# Designing a nanobody against a PAS fold-3 protein

The target is a PAS fold-3 domain-containing protein from Eubacteriales.

Target sequence: MSNIGIAVVDITASNVHKLLYANQNYYVTRKYQPEELKAAYQNNVWELLDAESRIQMNILIEEALKYQKNTLNFDIKVRCKDGGYKCLLCKGKLICNPERVTMNIVETDITDVSQNLAAGIL

Starting nanobody, numbered sequentially along its chain: QVQLQESGGGLVQPGGSLRLSCAASGFRILGSWFSWVRQAPGEGREWVSDISAIGGLKYYADSVKGRFTIARDNVKNTLYLLMDSLKSDDTAVYYCARSKDPEGRAGNPEYWGQGTQVTVSS

Here is the predicted structure of the unmutated complex.
């Protein structure tokens, strides 16, 4: 419960994920205060995705739009303010109309599990 | 009332650059795949480039990779083809097309524009 991030992003513009709403955990995970994300990136949280996550997000979103699916499951790696990364397990819901495409996101931080698997601990 | 209108063509020397525009009216481009297709004197249409529903995926014919860039502005309801390092082989009428099938390379386009002439003279 306390590690669940919630966000709404506007993805209408190519390679732009404009943050419309996020809960406190979303910001805590990324180690940004809300005003810091606004100042540094104008709430374009696409800039925080690593290169592989950007590619996968583009593929998954476009496939969902192609097949008229409105639910996505995905993993992303995001850059935090301190330069480190978090691995997030996400579920998204696309909401489409002629002027706008938005995605509602619920995310869980899985960085410890991912790091333990890479280290052979699990 | 549904219309695609290409513009930006012209006469250019080899090595030159042009920007083609495709303005849509009567419908919103957001959510649809679009293609640029060209037709040189003498033969059939040649697929040039595709752009996905919100612009996250872009594809190019081998003959134009690295020289041409497809783009879309979903707010201005316009598609673009930025052409650099033009060669005489690029001489053609260029058409913007809305795709019925986003996996088809201009296979079954729903709508065509009027076309814009690009002439690269040595």
């Amino acid at each position: 419960m306390s590690n669940i991030g919630i966000a709404v992003v506007d993805i209408t513009a190519s390679n732009v994920h404009k943050l419309l709403y996020a809960n406190q955990n979303y910001y805590v995970t990324r180690k940004y205060q809300p005003e810091e994300l606004k100042a540094a990136y104008q709430n374009n949280v696409w800039e925080l995705l690593d290169a592989e996550s950007r590619i996968q997000m583009n593929i998954l979103i476009e496939e969902a739009l192609k097949y008229q699916k409105n639910t996505l499951n995905f993993d992303i790696k995001v850059r935090c303010k301190d330069g480190g990364y978090k691995c997030l397990l996400c579920k998204g819901k696309l909401i489409c109309n002629p002027e706008r495409v938005t995605m509602n996101i619920v995310e869980t931080d899985i960085t410890d599990v991912s790091q333990n698997l890479a280290a052979g601990i699990l | 009332q549904v219309q695609l209108q290409e513009s930006g063509g012209g006469l250019v020397q080899p090595g030159g650059s042009l920007r083609l525009s495709c303005a849509a009216s009567g419908f919103r481009i957001l959510g649809s795949w679009f293609s640029w297709v060209r037709q040189a004197p003498g033969e059939g249409r040649e697929w040039v480039s595709d752009i996905s529903a919100i612009g996250g995926l872009k594809y190019y014919a081998d003959s134009v990779k690295g020289r041409f860039t497809i783009a879309r502005d979903n707010v201005k309801n316009t598609l673009y083809l930025l052409m650099d390092s033009l060669k005489s082989d690029d001489t053609a009428v260029y058409y913007c097309a809305r795709s019925k099938d986003p996996e088809g390379r201009a296979g079954n386009p729903e709508y065509w524009g009027q076309g814009t002439q690009v002439t690269v003279s040595s």

All structures and changes in binding described here are computed, not measured.

## CDR2 and its neighbors at the target helix

Does Ile54Leu/Leu57Phe improve binding, or is it a liability? Neither; it is predicted to be neutral, and the starting design remains the baseline. In CDR2, Leu54 keeps the contacts with target Glu62 and Leu65 and adds Ile11, while Phe57 reaches target Asn58. These extra contacts bring no evident benefit.

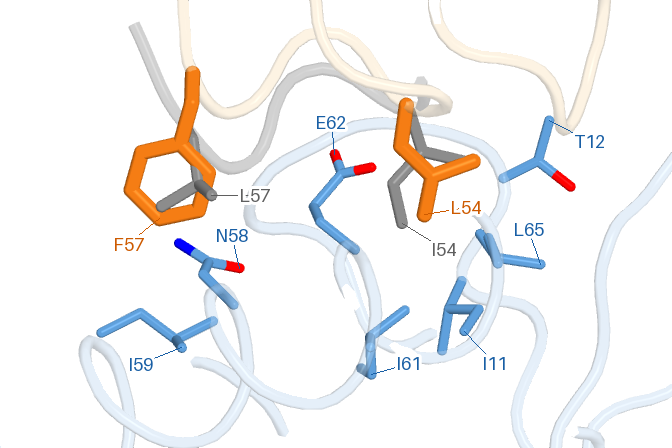
Ile54Leu/Leu57Phe near target Ile11, Asn58, Glu62 and Leu65, with old side chains gray, new ones orange and target residues blue. These views use one predicted model apiece and draw its polar contacts as dashes; some don't hold up in repeat predictions, and the text doesn't count them.

Does Gly31Thr/Ile54Leu help or harm? Neither, really: predicted binding is about the same, so the baseline stays. Leu54 again reaches target Ile11, but binder Ala53 loses target Leu65. Position 31 in CDR1 makes no lasting contact before or after.

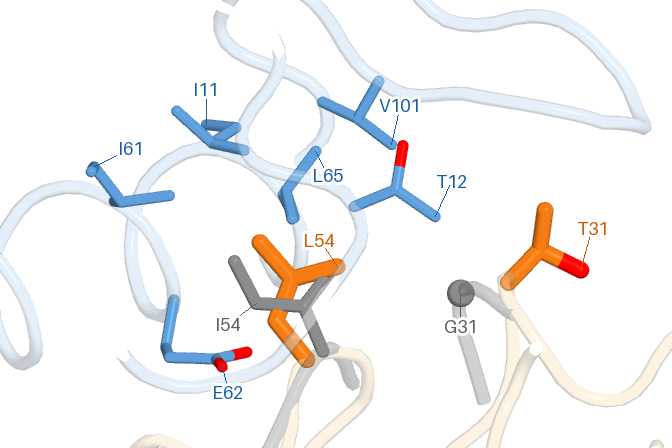
Gly31Thr/Ile54Leu with target Ile11, Glu62 and Leu65.

Is it true that Arg28Thr/Ile54Leu/Lys100Asn binds about as well as the baseline? No; it is predicted to bind better and becomes the baseline. Thr28 in CDR1 gives up a salt bridge to target Glu99 but still touches Pro98. Position 100 in CDR3 has no stable partner either way. Leu54 adds target Ile11, and binder Trp33 engages target Glu62, but both also happen in the first, neutral candidate, so no single mutation earns the credit.

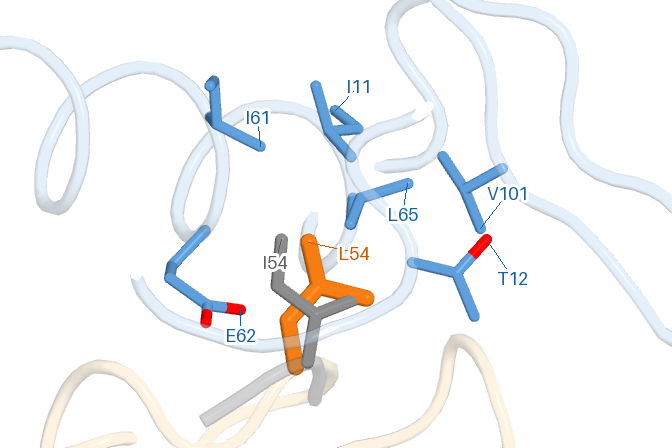
Ile54Leu beside target Ile11, Glu62 and Leu65.

Is Trp33Gln/Gly55His an improvement or a liability? A severe liability in the prediction, with no reliable bound arrangement. In the baseline, Trp33 of CDR1 lies against target Glu62 and Lys66, and the Gly55 backbone hydrogen-bonds to Glu62. Losing the aromatic ring or crowding CDR2 could be responsible.

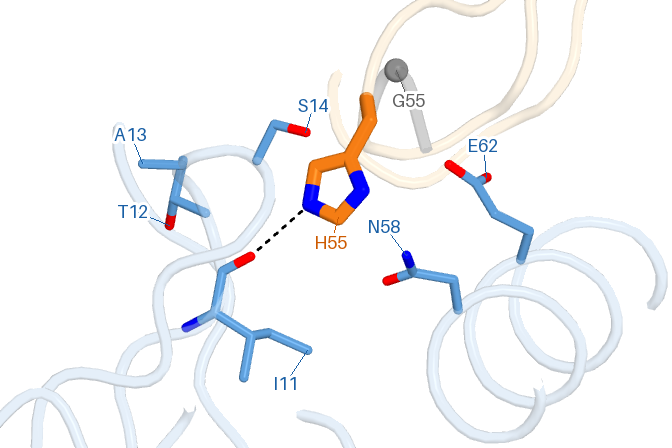
Gly55His near target Ser14, Asn58 and Glu62.

Does Gly55Ser alone help or harm? It greatly harms predicted binding, and the nanobody cannot be placed with confidence. Glycine permits backbone shapes that other residues resist, which may matter for presenting CDR2 to target Glu62.

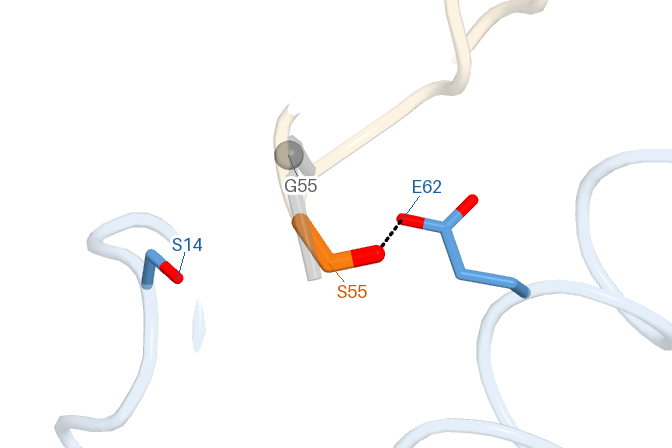
Gly55Ser with target Ser14 and Glu62.

Do Gly31Ile/Leu57Lys and the baseline bind about equally? No; the candidate is predicted to be far worse, with no dependable complex. Binder Leu57 normally rests on target Ile59 and Glu62, and Gly31 grazes target Leu65 and Cys96. Lysine may sacrifice hydrophobic contact despite the nearby acid, or isoleucine may not fit.

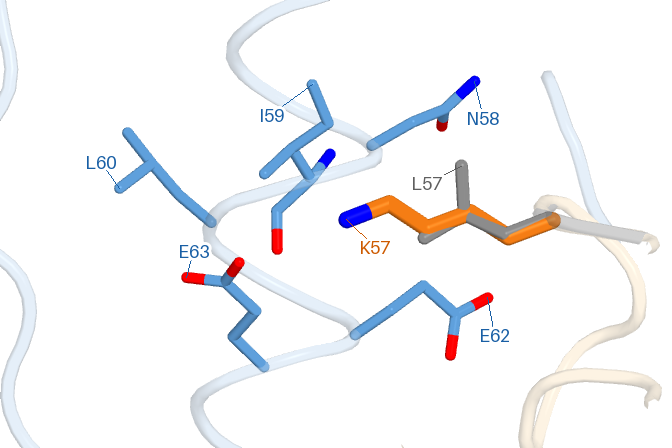
Leu57Lys laid onto the earlier pose, near target Ile59, Glu62 and Glu63.

## CDR1 and CDR3

Does Leu30Glu/Asn100Glu improve binding or weaken it? It sharply weakens predicted binding and leaves the placement uncertain. Leu30 in CDR1 nestles among target Thr12, Glu99, Arg100 and Val101, whereas binder Asn100 has no firm contact. Putting a charge in leucine's place is the likelier cause, though it is not tested alone.

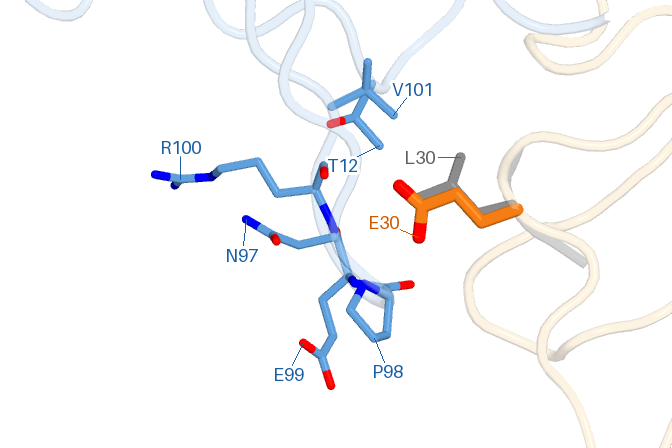
Leu30Glu laid onto the earlier pose, among target Thr12, Glu99, Arg100 and Val101.

Does Asp101Gly/Glu110Asp help or harm? It helps predicted binding, and both CDR3 mutations join the baseline. Asp101 only brushes target Lys66; Gly101 brushes Tyr67 too. Binder position 110 has no steady partner in either form. Glycine may let the loop settle more comfortably, but the contacts explain little.

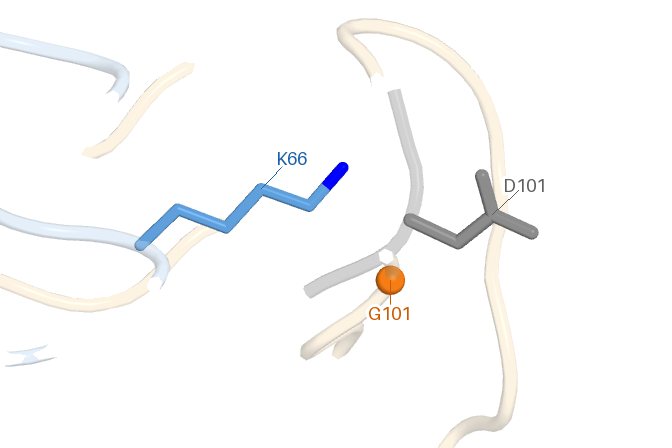
Asp101Gly beside target Lys66.

Does Leu30Arg/Pro102Glu/Asn108Thr match the new baseline? No; modelled binding is far worse, with no trustworthy arrangement. In the baseline's CDR3, Pro102 merely skims target Tyr67 and Asn108 has no lasting contact. Suspicion again falls on replacing Leu30, here with a positive charge near target Arg100.

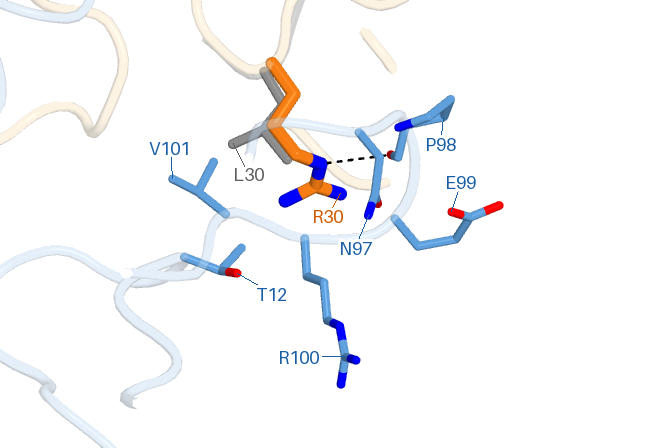
Leu30Arg among target Thr12, Glu99, Arg100 and Val101.

## Around target Glu62 and Leu65

Is Gly55Ser an improvement or a liability on this baseline? It is a predicted liability. Ser55 keeps the backbone hydrogen bond to target Glu62 and adds one from its side chain, but binder Gly56 loses its own. Serine plausibly disturbs the loop's shape, outweighing the added bond.

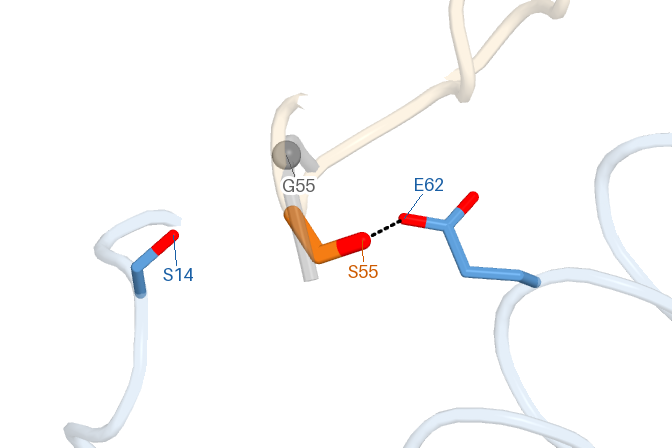
Gly55Ser beside target Ser14 and Glu62.

Does Gly31Thr by itself help or harm? It harms predicted binding badly. Thr31 presses against target Cys96, which glycine only grazed, while binder Thr28 loses target Pro98 and Trp33 loses target Glu62. The added bulk may displace CDR1. This mutation was part of a neutral pair earlier, so its cost appears to depend on the surrounding sequence.

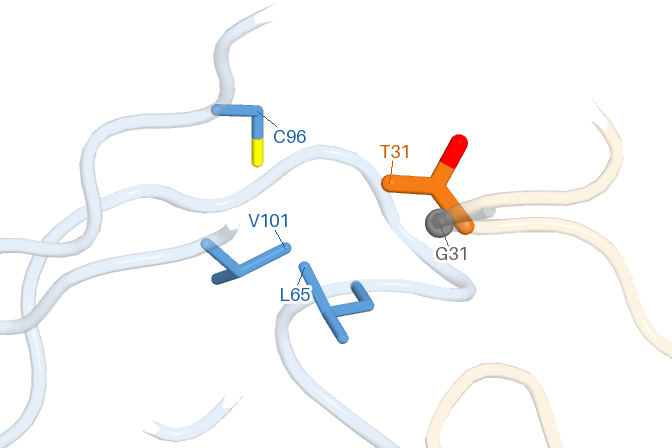
Gly31Thr near target Leu65, Cys96 and Val101.

Is Thr28Ile/Leu54Asn/Asn100Gln on a par with the baseline? No; it is predicted to be far worse and has no convincing placement. Binder Thr28 and Asn100 touch little, whereas Leu54 contacts target Ile11, Glu62, Leu65 and Val101. Polar asparagine probably suits that largely hydrophobic patch poorly, although the other mutations may contribute.

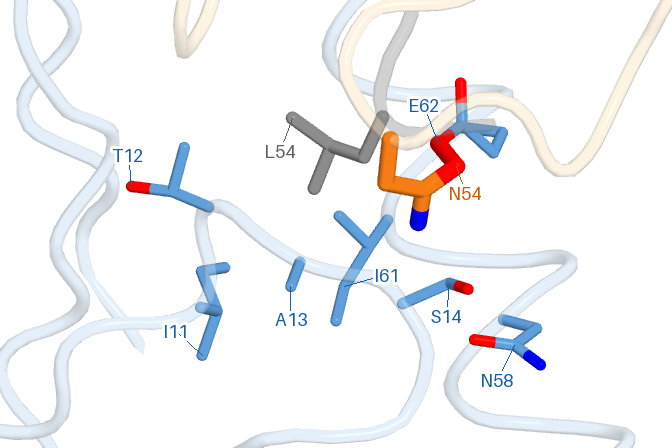
Leu54Asn near target Ile11, Ile61 and Glu62.

Does Leu30His/Leu54His/Gly104Tyr improve binding, or is it a liability? It is a major predicted liability, leaving the complex unresolved. Both leucines give way to more polar rings, which may spoil their fit around target Val101. Gly104 in CDR3 has no regular contact, and tyrosine's effect cannot be separated.

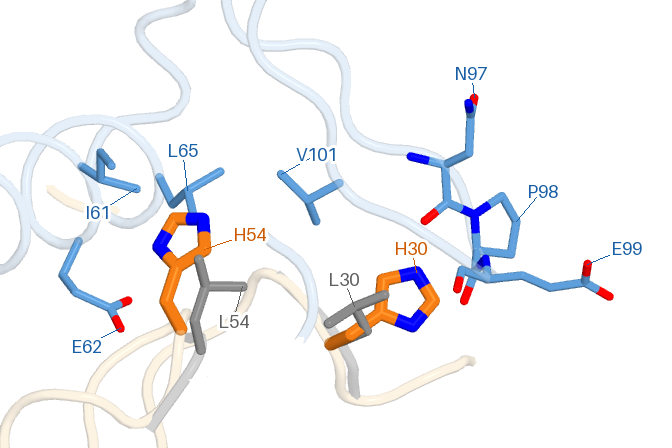
Leu30His/Leu54His laid onto the earlier pose, with target Glu62, Leu65, Glu99 and Val101.

Does Glu103Gln/Arg105Glu in CDR3 help or harm? It greatly harms computed binding. Locally, only a faint contact between position 103 and target Tyr67 disappears. Farther away, binder Thr28 loses target Pro98 and Trp33 loses target Glu62, although Gly56 gains a hydrogen bond to target Asn58. The altered charges may act indirectly, shifting how the nanobody sits.

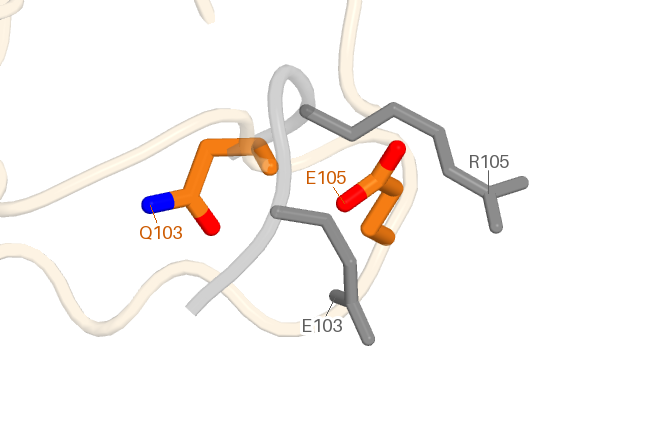
Glu103Gln/Arg105Glu, with the old binder laid onto the new pose and no target residue close enough to draw.

Does the reversion Leu54Ile leave binding about equal? No; predicted binding is far worse, with no reliable pose. Isoleucine branches nearer the backbone and may fit less well against target Ile11, Leu65 and Val101. This isolates leucine's value on this baseline, though the starting design accommodates isoleucine.

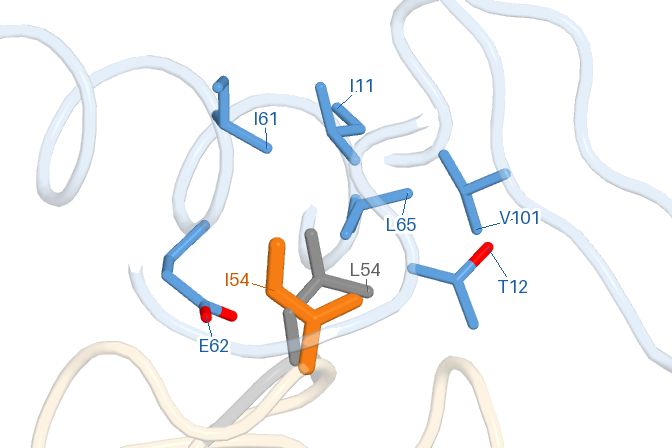
Leu54Ile among target Ile11, Glu62, Leu65 and Val101.

## The edges of the interface

Is Ser99Ile an improvement or a liability? It improves predicted binding and is carried forward. Serine at this CDR3 position has no steady contact, and isoleucine only grazes target Lys66. However, binder Asn100 now hydrogen-bonds to the backbone of target Leu65, and Ala106 meets target Tyr67, suggesting that isoleucine helps position the loop.

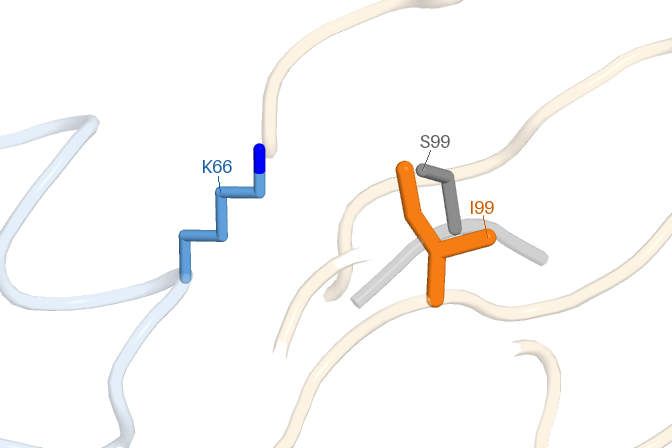
Ser99Ile near target Lys66.

Does Gly56Lys/Asn100Ser help or harm? Neither, in the prediction, so the baseline stands. Lys56 retains the backbone bond to target Glu62 and adds a hydrogen bond to Asn58. Ser100 trades the bond to target Leu65 for contact with Lys66, and binder Leu57 loses target Ile59. Gains and losses may cancel.

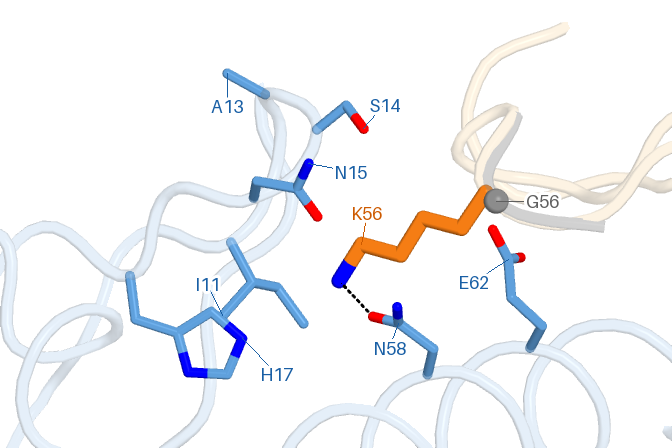
Gly56Lys near target Ser14, Asn58 and Glu62.

Do Thr28Arg/Ala106Leu and the baseline bind about equally? No; the candidate is predicted to bind worse. Arg28 restores the salt bridge to target Glu99, but Leu106 loses alanine's contacts with target Lys66 and Tyr67. Binder Asn100 also loses its bond to target Leu65, and Glu103 its salt bridge to target Lys69. Leucine may be too bulky for CDR3 to sit closely.

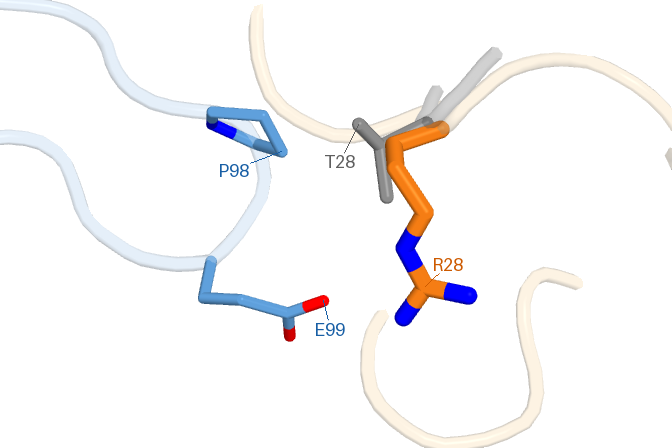
Thr28Arg beside target Pro98 and Glu99.

## The whole interface

The best design carries Arg28Thr/Ile54Leu/Ser99Ile/Lys100Asn/Asp101Gly/Glu110Asp. It is predicted to bind far better than the starting nanobody, with moderate confidence in the modelled interface.

Final sequence: QVQLQESGGGLVQPGGSLRLSCAASGFTILGSWFSWVRQAPGEGREWVSDISALGGLKYYADSVKGRFTIARDNVKNTLYLLMDSLKSDDTAVYYCARINGPEGRAGNPDYWGQGTQVTVSS

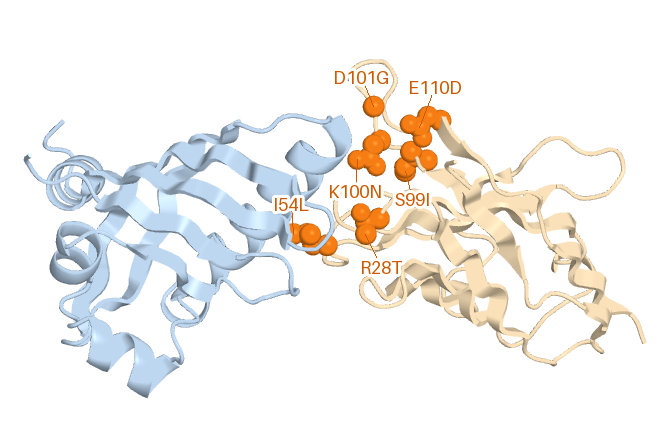
The final complex, with the target pale blue, the binder pale orange and side chains that differ from the start as orange spheres.

What does this target want from a binder? The predictions favor a CDR2 that surrounds target Glu62 with hydrogen bonds, from Ser52 and the backbone of residues 53 to 56. They favor glycine at 55, while 56 can accept lysine, at least alongside Asn100Ser. Nonpolar side chains flank this center: Leu54 against target Ile11 and Leu65, Leu57 against target Ile59, Leu30 against target Thr12 and Val101, and Trp33 over target Glu62 and Lys66.

In CDR3, they favor Ile99 with compact neighbors that approach the end of the target helix. Asn100 and Gly101 hydrogen-bond to its backbone, Ala106 rests on target Lys66 and Tyr67, and Glu103 pairs with target Lys69.

The predictions argue against serine at binder position 55 and, in the improved designs, threonine at 31 or isoleucine at 54. Combined mutations also caution, less directly, against polar or charged residues at 30 and 54, altered charges at 103 and 105, and bulk at 106.